Biochemist: How does the starting nanobody sit on its target, the endoribonuclease L-PSP from Nitrobacteraceae?

The target sequence is: MSSQSAAAAGFSNAVEVRGPQRTLYIAGQVASFDDGRIPGNIEAQCHLIWDKIEKLLQDATMTLSDVVKTTVFLTSADDVDAFRRVRAQRLGDVKPASTLVVVSALVRPEFRVEIEAIASKAE

The starting nanobody is: QVQLQESGGGLVQPGGSLRLSCAASGSLSRFIEMGWYRQAPGKQRELVAAIFRLGVTDYADSVKGRFTISRDNAKNTVYLQMNSLKPEDTAVYYCTATGRSDFRTYWGQGTQVTVSS

Predicted structure:
Amino acid sequence: MSSQSAAAAGFSNAVEVRGPQRTLYIAGQVASFDDGRIPGNIEAQCHLIWDKIEKLLQDATMTLSDVVKTTVFLTSADDVDAFRRVRAQRLGDVKPASTLVVVSALVRPEFRVEIEAIASKAE
Amino acid sequence: QVQLQESGGGLVQPGGSLRLSCAASGSLSRFIEMGWYRQAPGKQRELVAAIFRLGVTDYADSVKGRFTISRDNAKNTVYLQMNSLKPEDTAVYYCTATGRSDFRTYWGQGTQVTVSS
């Protein structure tokens, strides 16, 4: 996929970081609240995960604009368009390098999406 | 400190309607999600409906098509419009909000809804 096609799809084929950096490795986030509830709607799951990632970034004094890499696990190809629409809404012009795969299952059957991320910010 | 105050509960006949309101003690922008849970006697508390900060909603299967969650950000209030009520909807309804900064769920005191002939 060309760089122009990747940007239109909401990611970059590559992201280069140079110089001294702070790097945050964000474990895969799933769409559960602290009471164990999991939203049934795929877009709600995506939004909850982005809110969790934003919280982790804020705790490190970063924003979504600092995200350089994501890895996205879906349990159904039917959810790809919904995931991409929510990503565009949440990331805007931020275009991390991205892997998206469809897997047979996540650790709980109610999870339809999991996202891990790496963020990097100049010191 | 989050305070949530429910109102609008009461007694209604099957097929009737009620509108629940939940006033928050500050801006709704502080929450990733607000919603309604219910608990019938002898049963576990269950999600009824939720609305996320950016407007996405989620509903329990048992209420889809009958209940609508909405919010008025200017009034710091979330609503649950309950139509076509059934005896099975009888419960205490609790307003909830989940904080953006702490991911903790805050609960109101609850309001009784009774659907009976």
């Amino acid at each position: 996929m060309s760089s122009q096609s990747a940007a239109a799809a909401g990611f970059s084929n590559a992201v280069e970081v140079r110089g001294p950096q702070r790097t945050l490795y964000i474990a895969g986030q799933v769409a559960s609240f602290d009471d164990g509830r999991i939203p049934g709607n795929i877009e709600a799951q995506c939004h909850l995960i982005w809110d969790k990632i934003e919280k982790l970034l804020q705790d490190a004094t970063m924003t979504l604009s600092d995200v350089v890499k994501t890895t996205v696990f879906l349990t159904s190809a039917d959810d790809v368009d919904a995931f991409r629409r929510v990503r565009a809404q949440r990331l805007g012009d931020v275009k991390p390098a991205s892997t998206l795969v469809v897997v047979s299952a996540l650790v709980r059957p109610e999870f339809r999406v999991e996202i891990e991320a790496i963020a990097s910010k100049a010191e | 400190q989050v305070q949530l105050q429910e109102s609008g509960g009461g007694l209604v006949q099957p097929g009737g309607s009620l509108r629940l309101s939940c006033a928050a003690s500050g801006s709704l922008s502080r929450f990733i999600e607000m919603g309604w849970y219910r608990q019938a006697p002898g049963k576990q508390r269950e999600l009824v409906a939720a609305i996320f900060r950016l407007g996405v909603t989620d509903y329990a299967d048992s209420v889809k098509g009958r209940f609508t969650i909405s919010r008025d950000n200017a009034k710091n209030t979330v609503y649950l419009q309950m139509n076509s009520l059934k005896p099975e909807d009888t419960a205490v309804y609790y307003c909830t909000a989940t904080g953006r900064s702490d991911f903790r769920t805050y609960w109101g005191q609850g309001t009784q809804v009774t659907v009976s002939s």

Structural biologist: Numbering sequentially along each chain, CDR1's Ile32 meets target Leu48 and Asp51, while its Glu33 pairs with target Arg37. CDR2 lies across target Phe33, the loop around Gly40, and the helical residues Glu43, Ala44 and His47. CDR3 reaches target Phe33, Asp51, Lys52 and Lys55. Every structure and effect here comes from a computed prediction of the interface, and none is measured.

Biochemist: Would F52I disrupt binding to the target?

Structural biologist: Yes, predicted binding is severely disrupted. The binder's Phe52, in CDR2, rests against target Phe33, Pro39 and Ala44. With isoleucine, the nanobody cannot be placed reliably. A broad aromatic ring probably covers this nonpolar patch in a way a shorter, branched chain cannot.

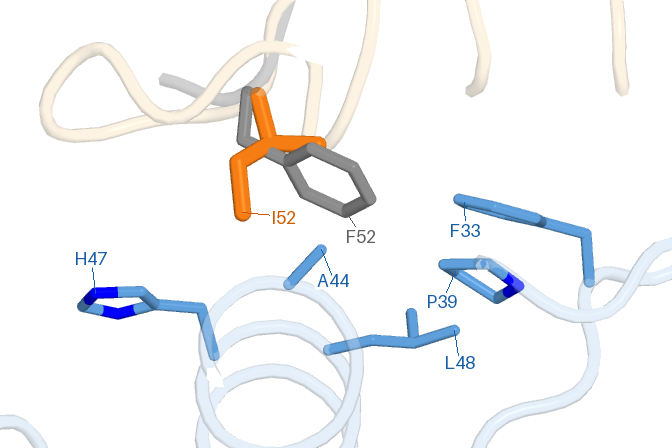
F52I beside target Phe33, Pro39, Ala44, His47 and Leu48, with the old side chain gray, the new one orange and target residues blue. The close-ups each come from a single predicted structure, whose polar contacts are dashed; only those that persist from model to model count as bonds in the text.

Biochemist: Would the L54D variant hurt the binder's grip on the target?

Structural biologist: Yes, it is expected to weaken it greatly. CDR2's Leu54 lies against target His47 and Arg90, and the aspartate variant has no dependable binding geometry. An acid might seem suited to those neighbours, but stripping water from its charge may cost more than any pairing returns.

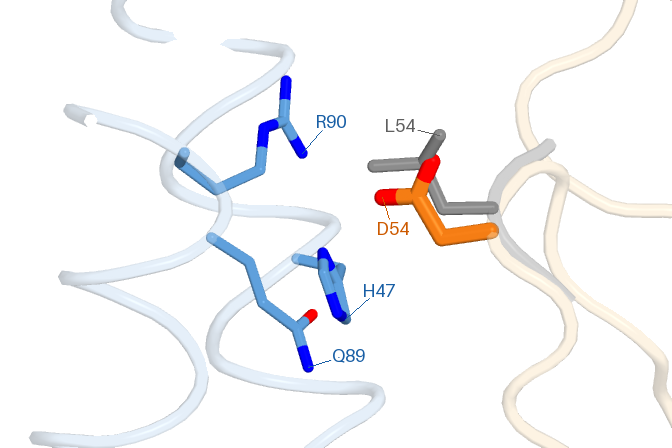
L54D with target His47, Gln89 and Arg90.

Biochemist: What's the verdict on F103V?

Structural biologist: Unfavourable, with much weaker predicted binding. The binder's Phe103, in CDR3, spreads over target Asp51, Lys52 and Lys55, and valine leaves the complex uncertain. Lysines have long hydrocarbon stems that can support a ring, and valine probably lacks the reach to use them.

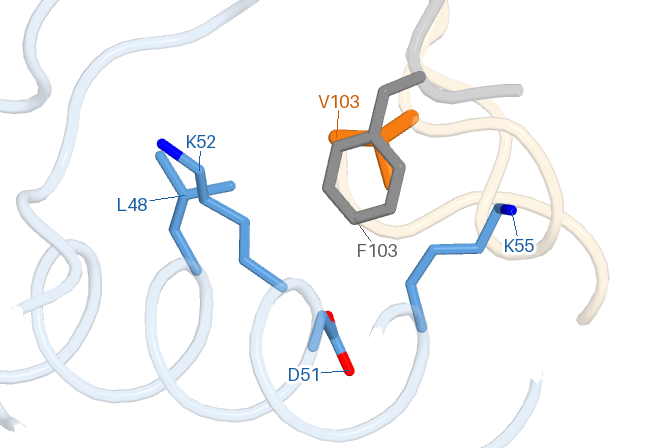
F103V with target Leu48, Asp51, Lys52 and Lys55.

Biochemist: Is this binder improved by T98V?

Structural biologist: It appears so: predicted binding improves, and the variant becomes the current lead. CDR3 position 98 touches target Phe33 both before and after. Valine keeps threonine's shape but replaces its hydroxyl with a methyl, which plausibly makes a better neighbour for a nonpolar ring.

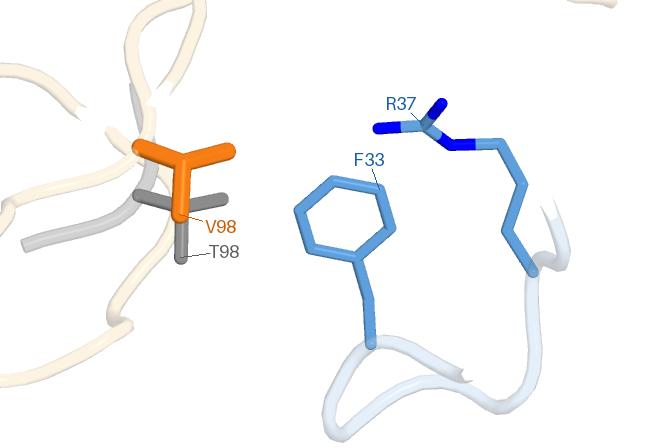
T98V with target Phe33 and Arg37.

Biochemist: Would L54R disrupt binding?

Structural biologist: Yes, modelled binding is weaker than for the current lead. There, the binder's Leu54 contacts only target His47. Arginine keeps that contact and also reaches target Arg90, but this brings positive charges together, and their repulsion may outweigh the added surface.

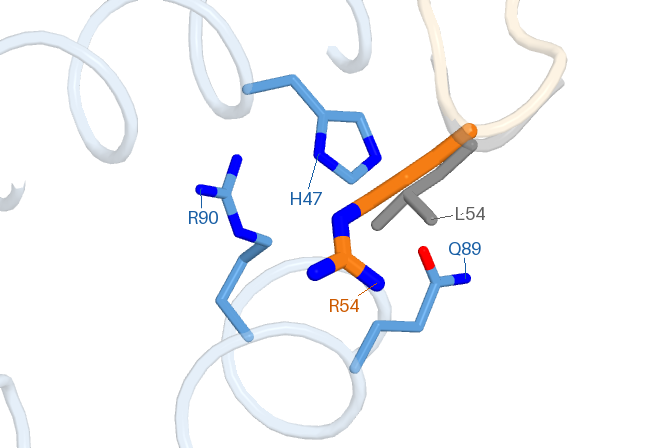
L54R with target His47, Gln89 and Arg90.

Biochemist: With Val98 in place, would the F103V variant hurt the binder's grip?

Structural biologist: Yes, the predicted loss is large again. The binder's Phe103 still covers target Asp51, Lys52 and Lys55 in the current lead, and valine again gives no trustworthy arrangement. The gain at binder position 98 does not appear to make the ring dispensable.

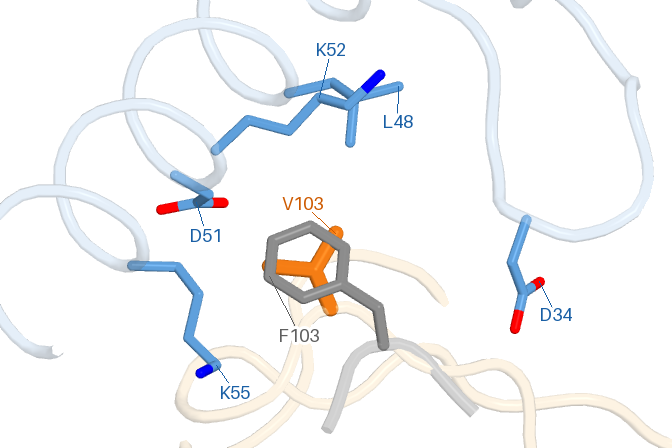
F103V with target Asp34, Leu48, Asp51, Lys52 and Lys55.

Biochemist: What's the verdict on T57I?

Structural biologist: Unfavourable, with weaker computed binding. CDR2's Thr57 hydrogen-bonds through its backbone to target Asn41, whereas isoleucine only grazes that residue. Since isoleucine has the same backbone atoms, the effect is probably indirect, perhaps a small shift in the binder's loop.

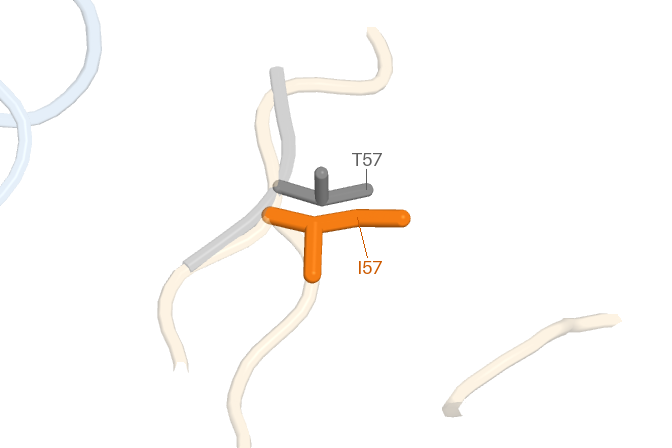
T57I, with no target residue close enough to be drawn.

Biochemist: Is the binder improved by L54A?

Structural biologist: It appears not; predicted binding is about the same, so the current lead stays. Alanine still touches target His47. Elsewhere, binder Tyr37, Val56 and Asp58 lose close contact with target Arg37, His47 and Asn41, respectively, at no clear cost. With aspartate and arginine both faring worse, binder position 54 seems more sensitive to charge than to lost bulk.

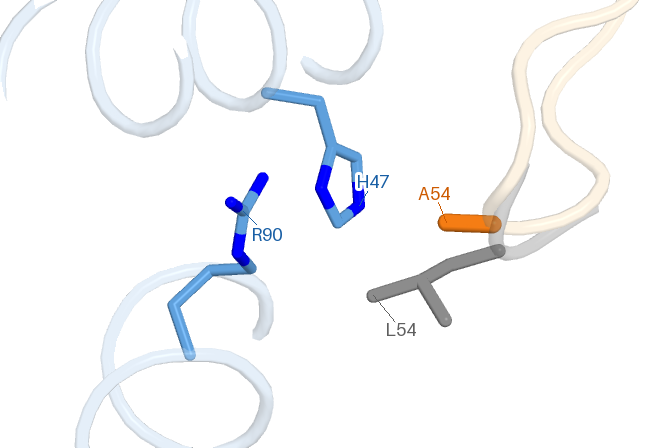
L54A with target His47 and Arg90.

Biochemist: Would F52L disrupt binding?

Structural biologist: Yes, binding is predicted to weaken. In the current lead, the binder's Phe52 touches target Phe33, Pro39, Ala44 and Leu48, but leucine retains only Ala44. Binder Asp58 also slips off target Asn41, while binder Ile32 and Leu54 pick up target Phe33 and Arg90, respectively. As with isoleucine, being hydrophobic seems insufficient without the ring's breadth.

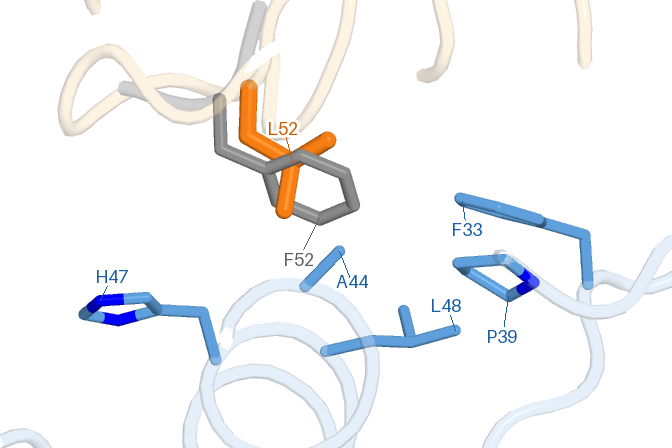
F52L with target Phe33, Pro39, Ala44, His47 and Leu48.

Biochemist: Would the V56H variant hurt the binder's grip?

Structural biologist: Yes, it should weaken it sharply, by the prediction. CDR2's Val56 nestles against target Glu43, Ala44 and His47. With histidine, no convincing complex emerges. The space against this helix may simply be too tight for a ring.

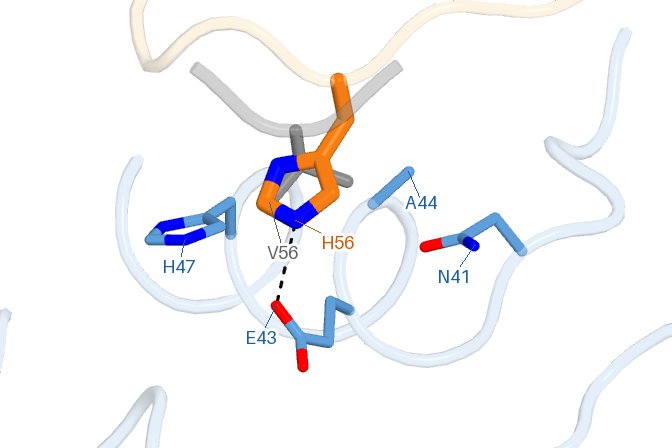
V56H with target Asn41, Glu43, Ala44 and His47.

Biochemist: What's the verdict on I32F?

Structural biologist: Unfavourable, with a large drop in modelled binding. In the current lead, CDR1's Ile32 leans on target Asp51, and phenylalanine leaves the nanobody's placement unresolved. I suspect the longer, rigid side chain crowds the target helix.

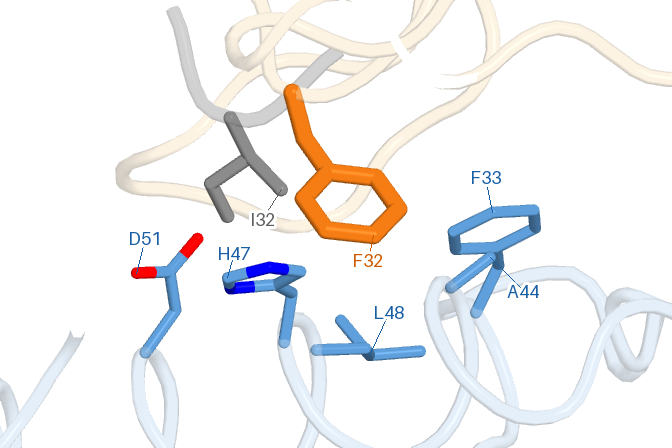
I32F with target Phe33, Ala44, His47, Leu48 and Asp51.

Biochemist: Is the binder improved by T57H?

Structural biologist: It appears not; predicted binding worsens. The backbone hydrogen bond from binder Thr57 to target Asn41 gives way to a marginal contact. Histidine and isoleucine differ chemically yet have the same effect, which suggests threonine helps hold this stretch of CDR2 in position.

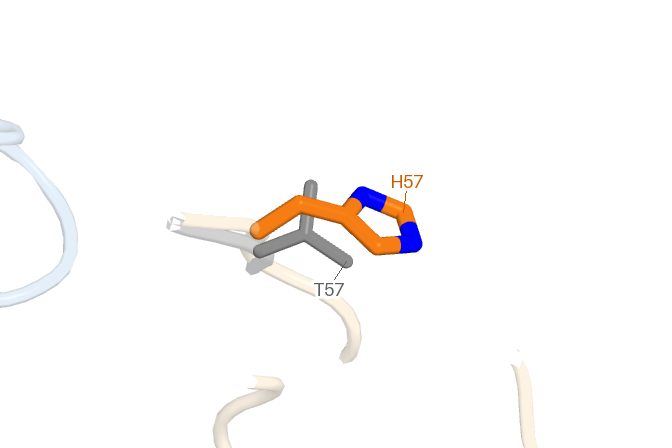
T57H, with no target residue close enough to be drawn.

Biochemist: Would I32Y disrupt binding?

Structural biologist: Yes, computed binding is badly disrupted. Tyrosine could in principle hydrogen-bond to target Asp51, which the binder's Ile32 touches, but the variant has no reliable fit. Together with phenylalanine, it suggests that an aromatic ring is too bulky here, with or without a hydroxyl.

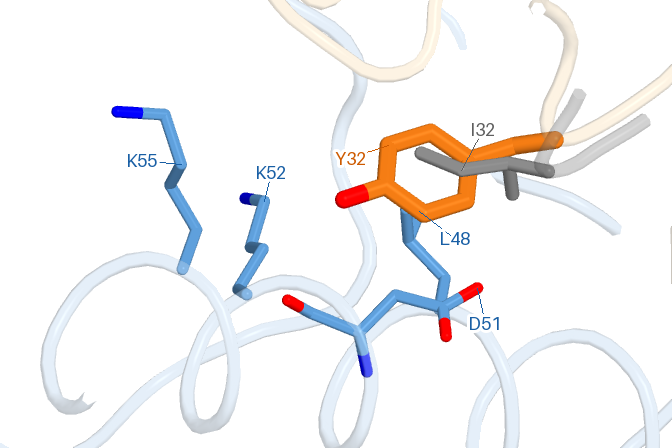
I32Y with target Leu48, Asp51, Lys52 and Lys55.

Biochemist: Would the D58G variant hurt the binder's grip?

Structural biologist: Yes, it is expected to weaken it greatly. CDR2's Asp58 hydrogen-bonds to the backbone of target Gly40 and rests against target Asn41. With glycine, the binding geometry is undetermined. The mutation removes a polar anchor and may also loosen the binder's backbone, and this trial cannot separate those effects.

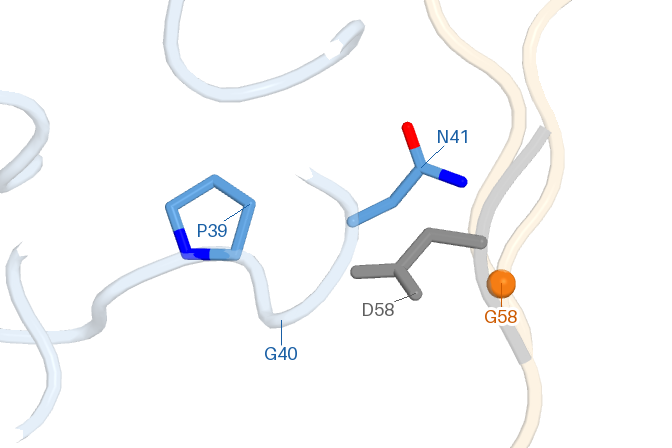
D58G with target Pro39, Gly40 and Asn41.

Biochemist: What's the verdict on F103P?

Structural biologist: Unfavourable, with far weaker predicted binding. Replacing the binder ring that covers target Asp51, Lys52 and Lys55 again yields no credible complex. Like valine, proline probably cannot span that surface, and its constrained backbone may also bend CDR3.

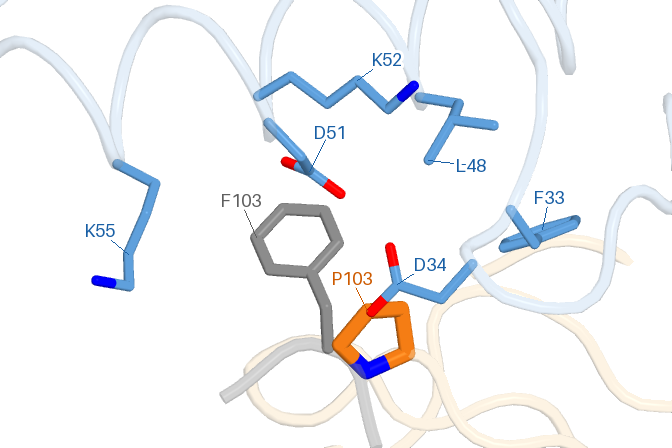
F103P with target Phe33, Asp34, Leu48, Asp51, Lys52 and Lys55.

Biochemist: Is the binder improved by T57W?

Structural biologist: It appears not; modelled binding worsens greatly. Binder Thr57 offers its backbone hydrogen bond to target Asn41, whereas the tryptophan variant cannot be positioned with confidence. The largest replacement tried here does the most harm, which is consistent with distorting CDR2, though the contacts do not establish that.

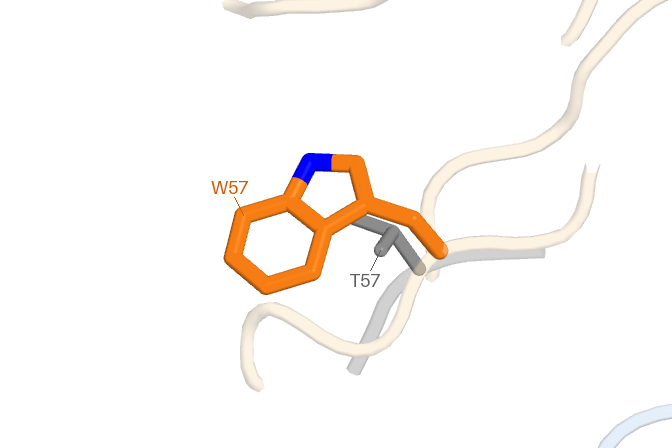
T57W, with no target residue close enough to be drawn.

Biochemist: Would E33Q disrupt binding?

Structural biologist: Yes, predicted binding weakens. The binder's Glu33, in CDR1, touches target Phe33 and forms a salt bridge with target Arg37. Glutamine keeps the ring contact but offers the arginine only a hydrogen bond, and a new contact between binder Asp58 and target Pro39 does not compensate. The shapes are so similar that charge is the likely difference.

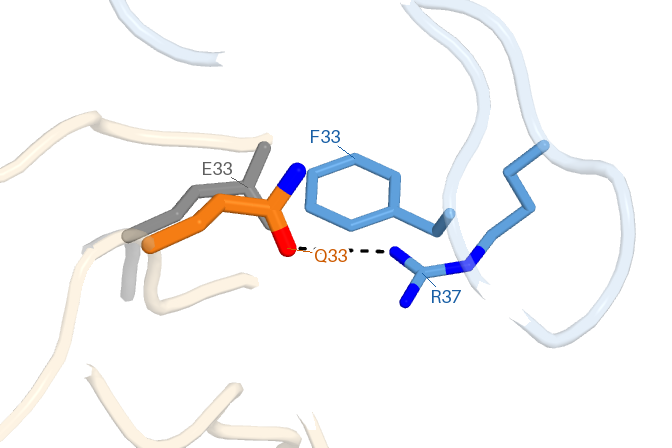
E33Q with target Phe33 and Arg37.

Biochemist: Would the V56T variant hurt the binder's grip?

Structural biologist: No, it is predicted to improve it, so this joins T98V in the current lead. Threonine keeps valine's contacts with target Glu43 and Ala44 but loses His47. Binder Tyr37 and Asp58 also lose some close contact with target Arg37 and Asn41, respectively. The contacts don't explain the gain. Perhaps a hydroxyl suits the polar surroundings when it comes without histidine's bulk.

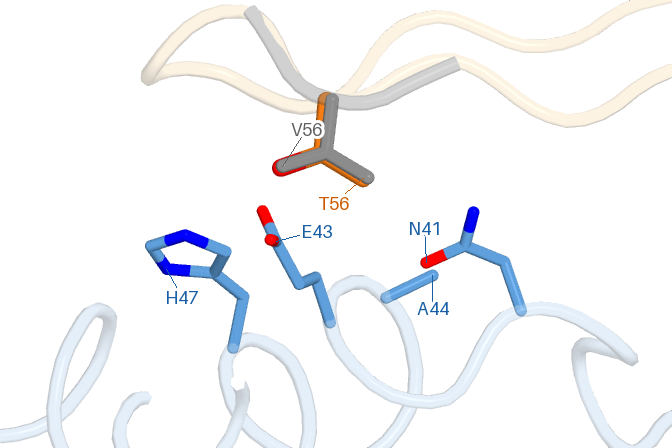
V56T with target Asn41, Glu43, Ala44 and His47.

Biochemist: What's the verdict on T105R?

Structural biologist: Favourable: predicted binding improves greatly, and the mutation is carried forward. CDR3's Thr105 has no consistent target contact, whereas arginine reaches target Asp35, lying against it and forming a salt bridge. That pairing plausibly outweighs the nearby like charge of target Arg37.

Other shifts may contribute. Binder Asp58 gains a salt bridge with target Arg37, binder Tyr37 trades its hydrogen bond to that arginine for close packing, and binder Ile32 now meets target Phe33.

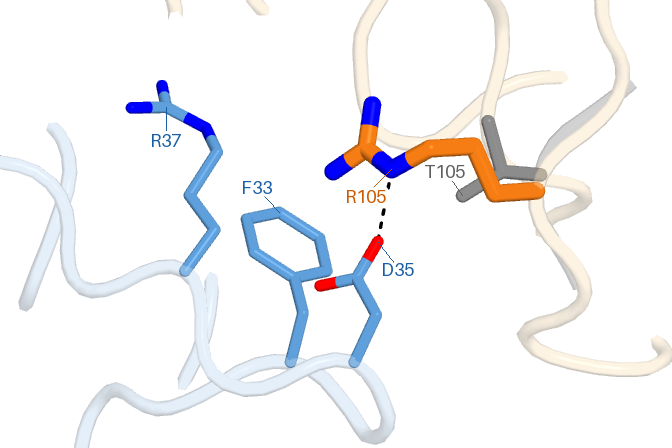
T105R with target Phe33, Asp35 and Arg37.

Biochemist: Which design comes out best overall?

Structural biologist: The one carrying V56T+T98V+T105R. Its predicted binding is far better than the starting design's, and its interface is modelled with confidence.

Its sequence is: QVQLQESGGGLVQPGGSLRLSCAASGSLSRFIEMGWYRQAPGKQRELVAAIFRLGTTDYADSVKGRFTISRDNAKNTVYLQMNSLKPEDTAVYYCTAVGRSDFRRYWGQGTQVTVSS

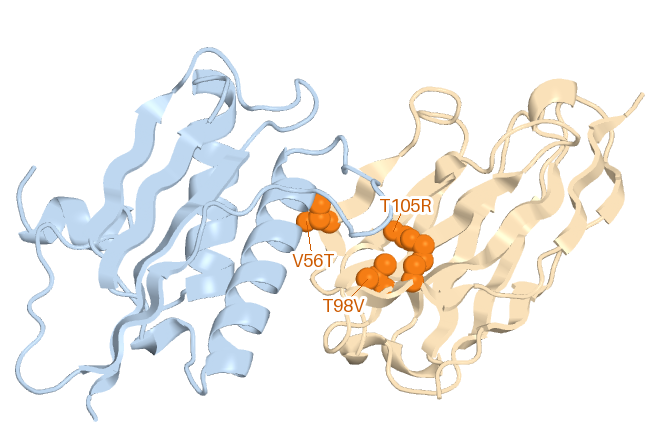
The whole final complex, with the target pale blue, the binder pale orange and side chains that differ from the start as orange spheres.

Biochemist: So what does this target want from a binder?

Structural biologist: The predictions favor aromatic rings at binder positions 52 and 103, the first over target Phe33, Pro39 and Ala44, the second across target Asp51, Lys52 and Lys55. They also favor matching the target's charged loop: binder Glu33 and Asp58 face target Arg37, with Asp58 also holding the Gly40 backbone, while binder Arg105 reaches target Asp35.

Around those anchors, compact side chains are preferred. That means binder Ile32 against the helix, nonpolar Val98 beside target Phe33, Thr56 by target Glu43 and Ala44, and an unchanged Thr57. Binder position 54 accepts leucine or alanine.

The changes to avoid on the binder, by these predictions, are smaller nonaromatic residues at 52 or 103, rings at 32 or 56, bulkier residues at 57, either charge at 54, and loss of the acid at 33 or 58.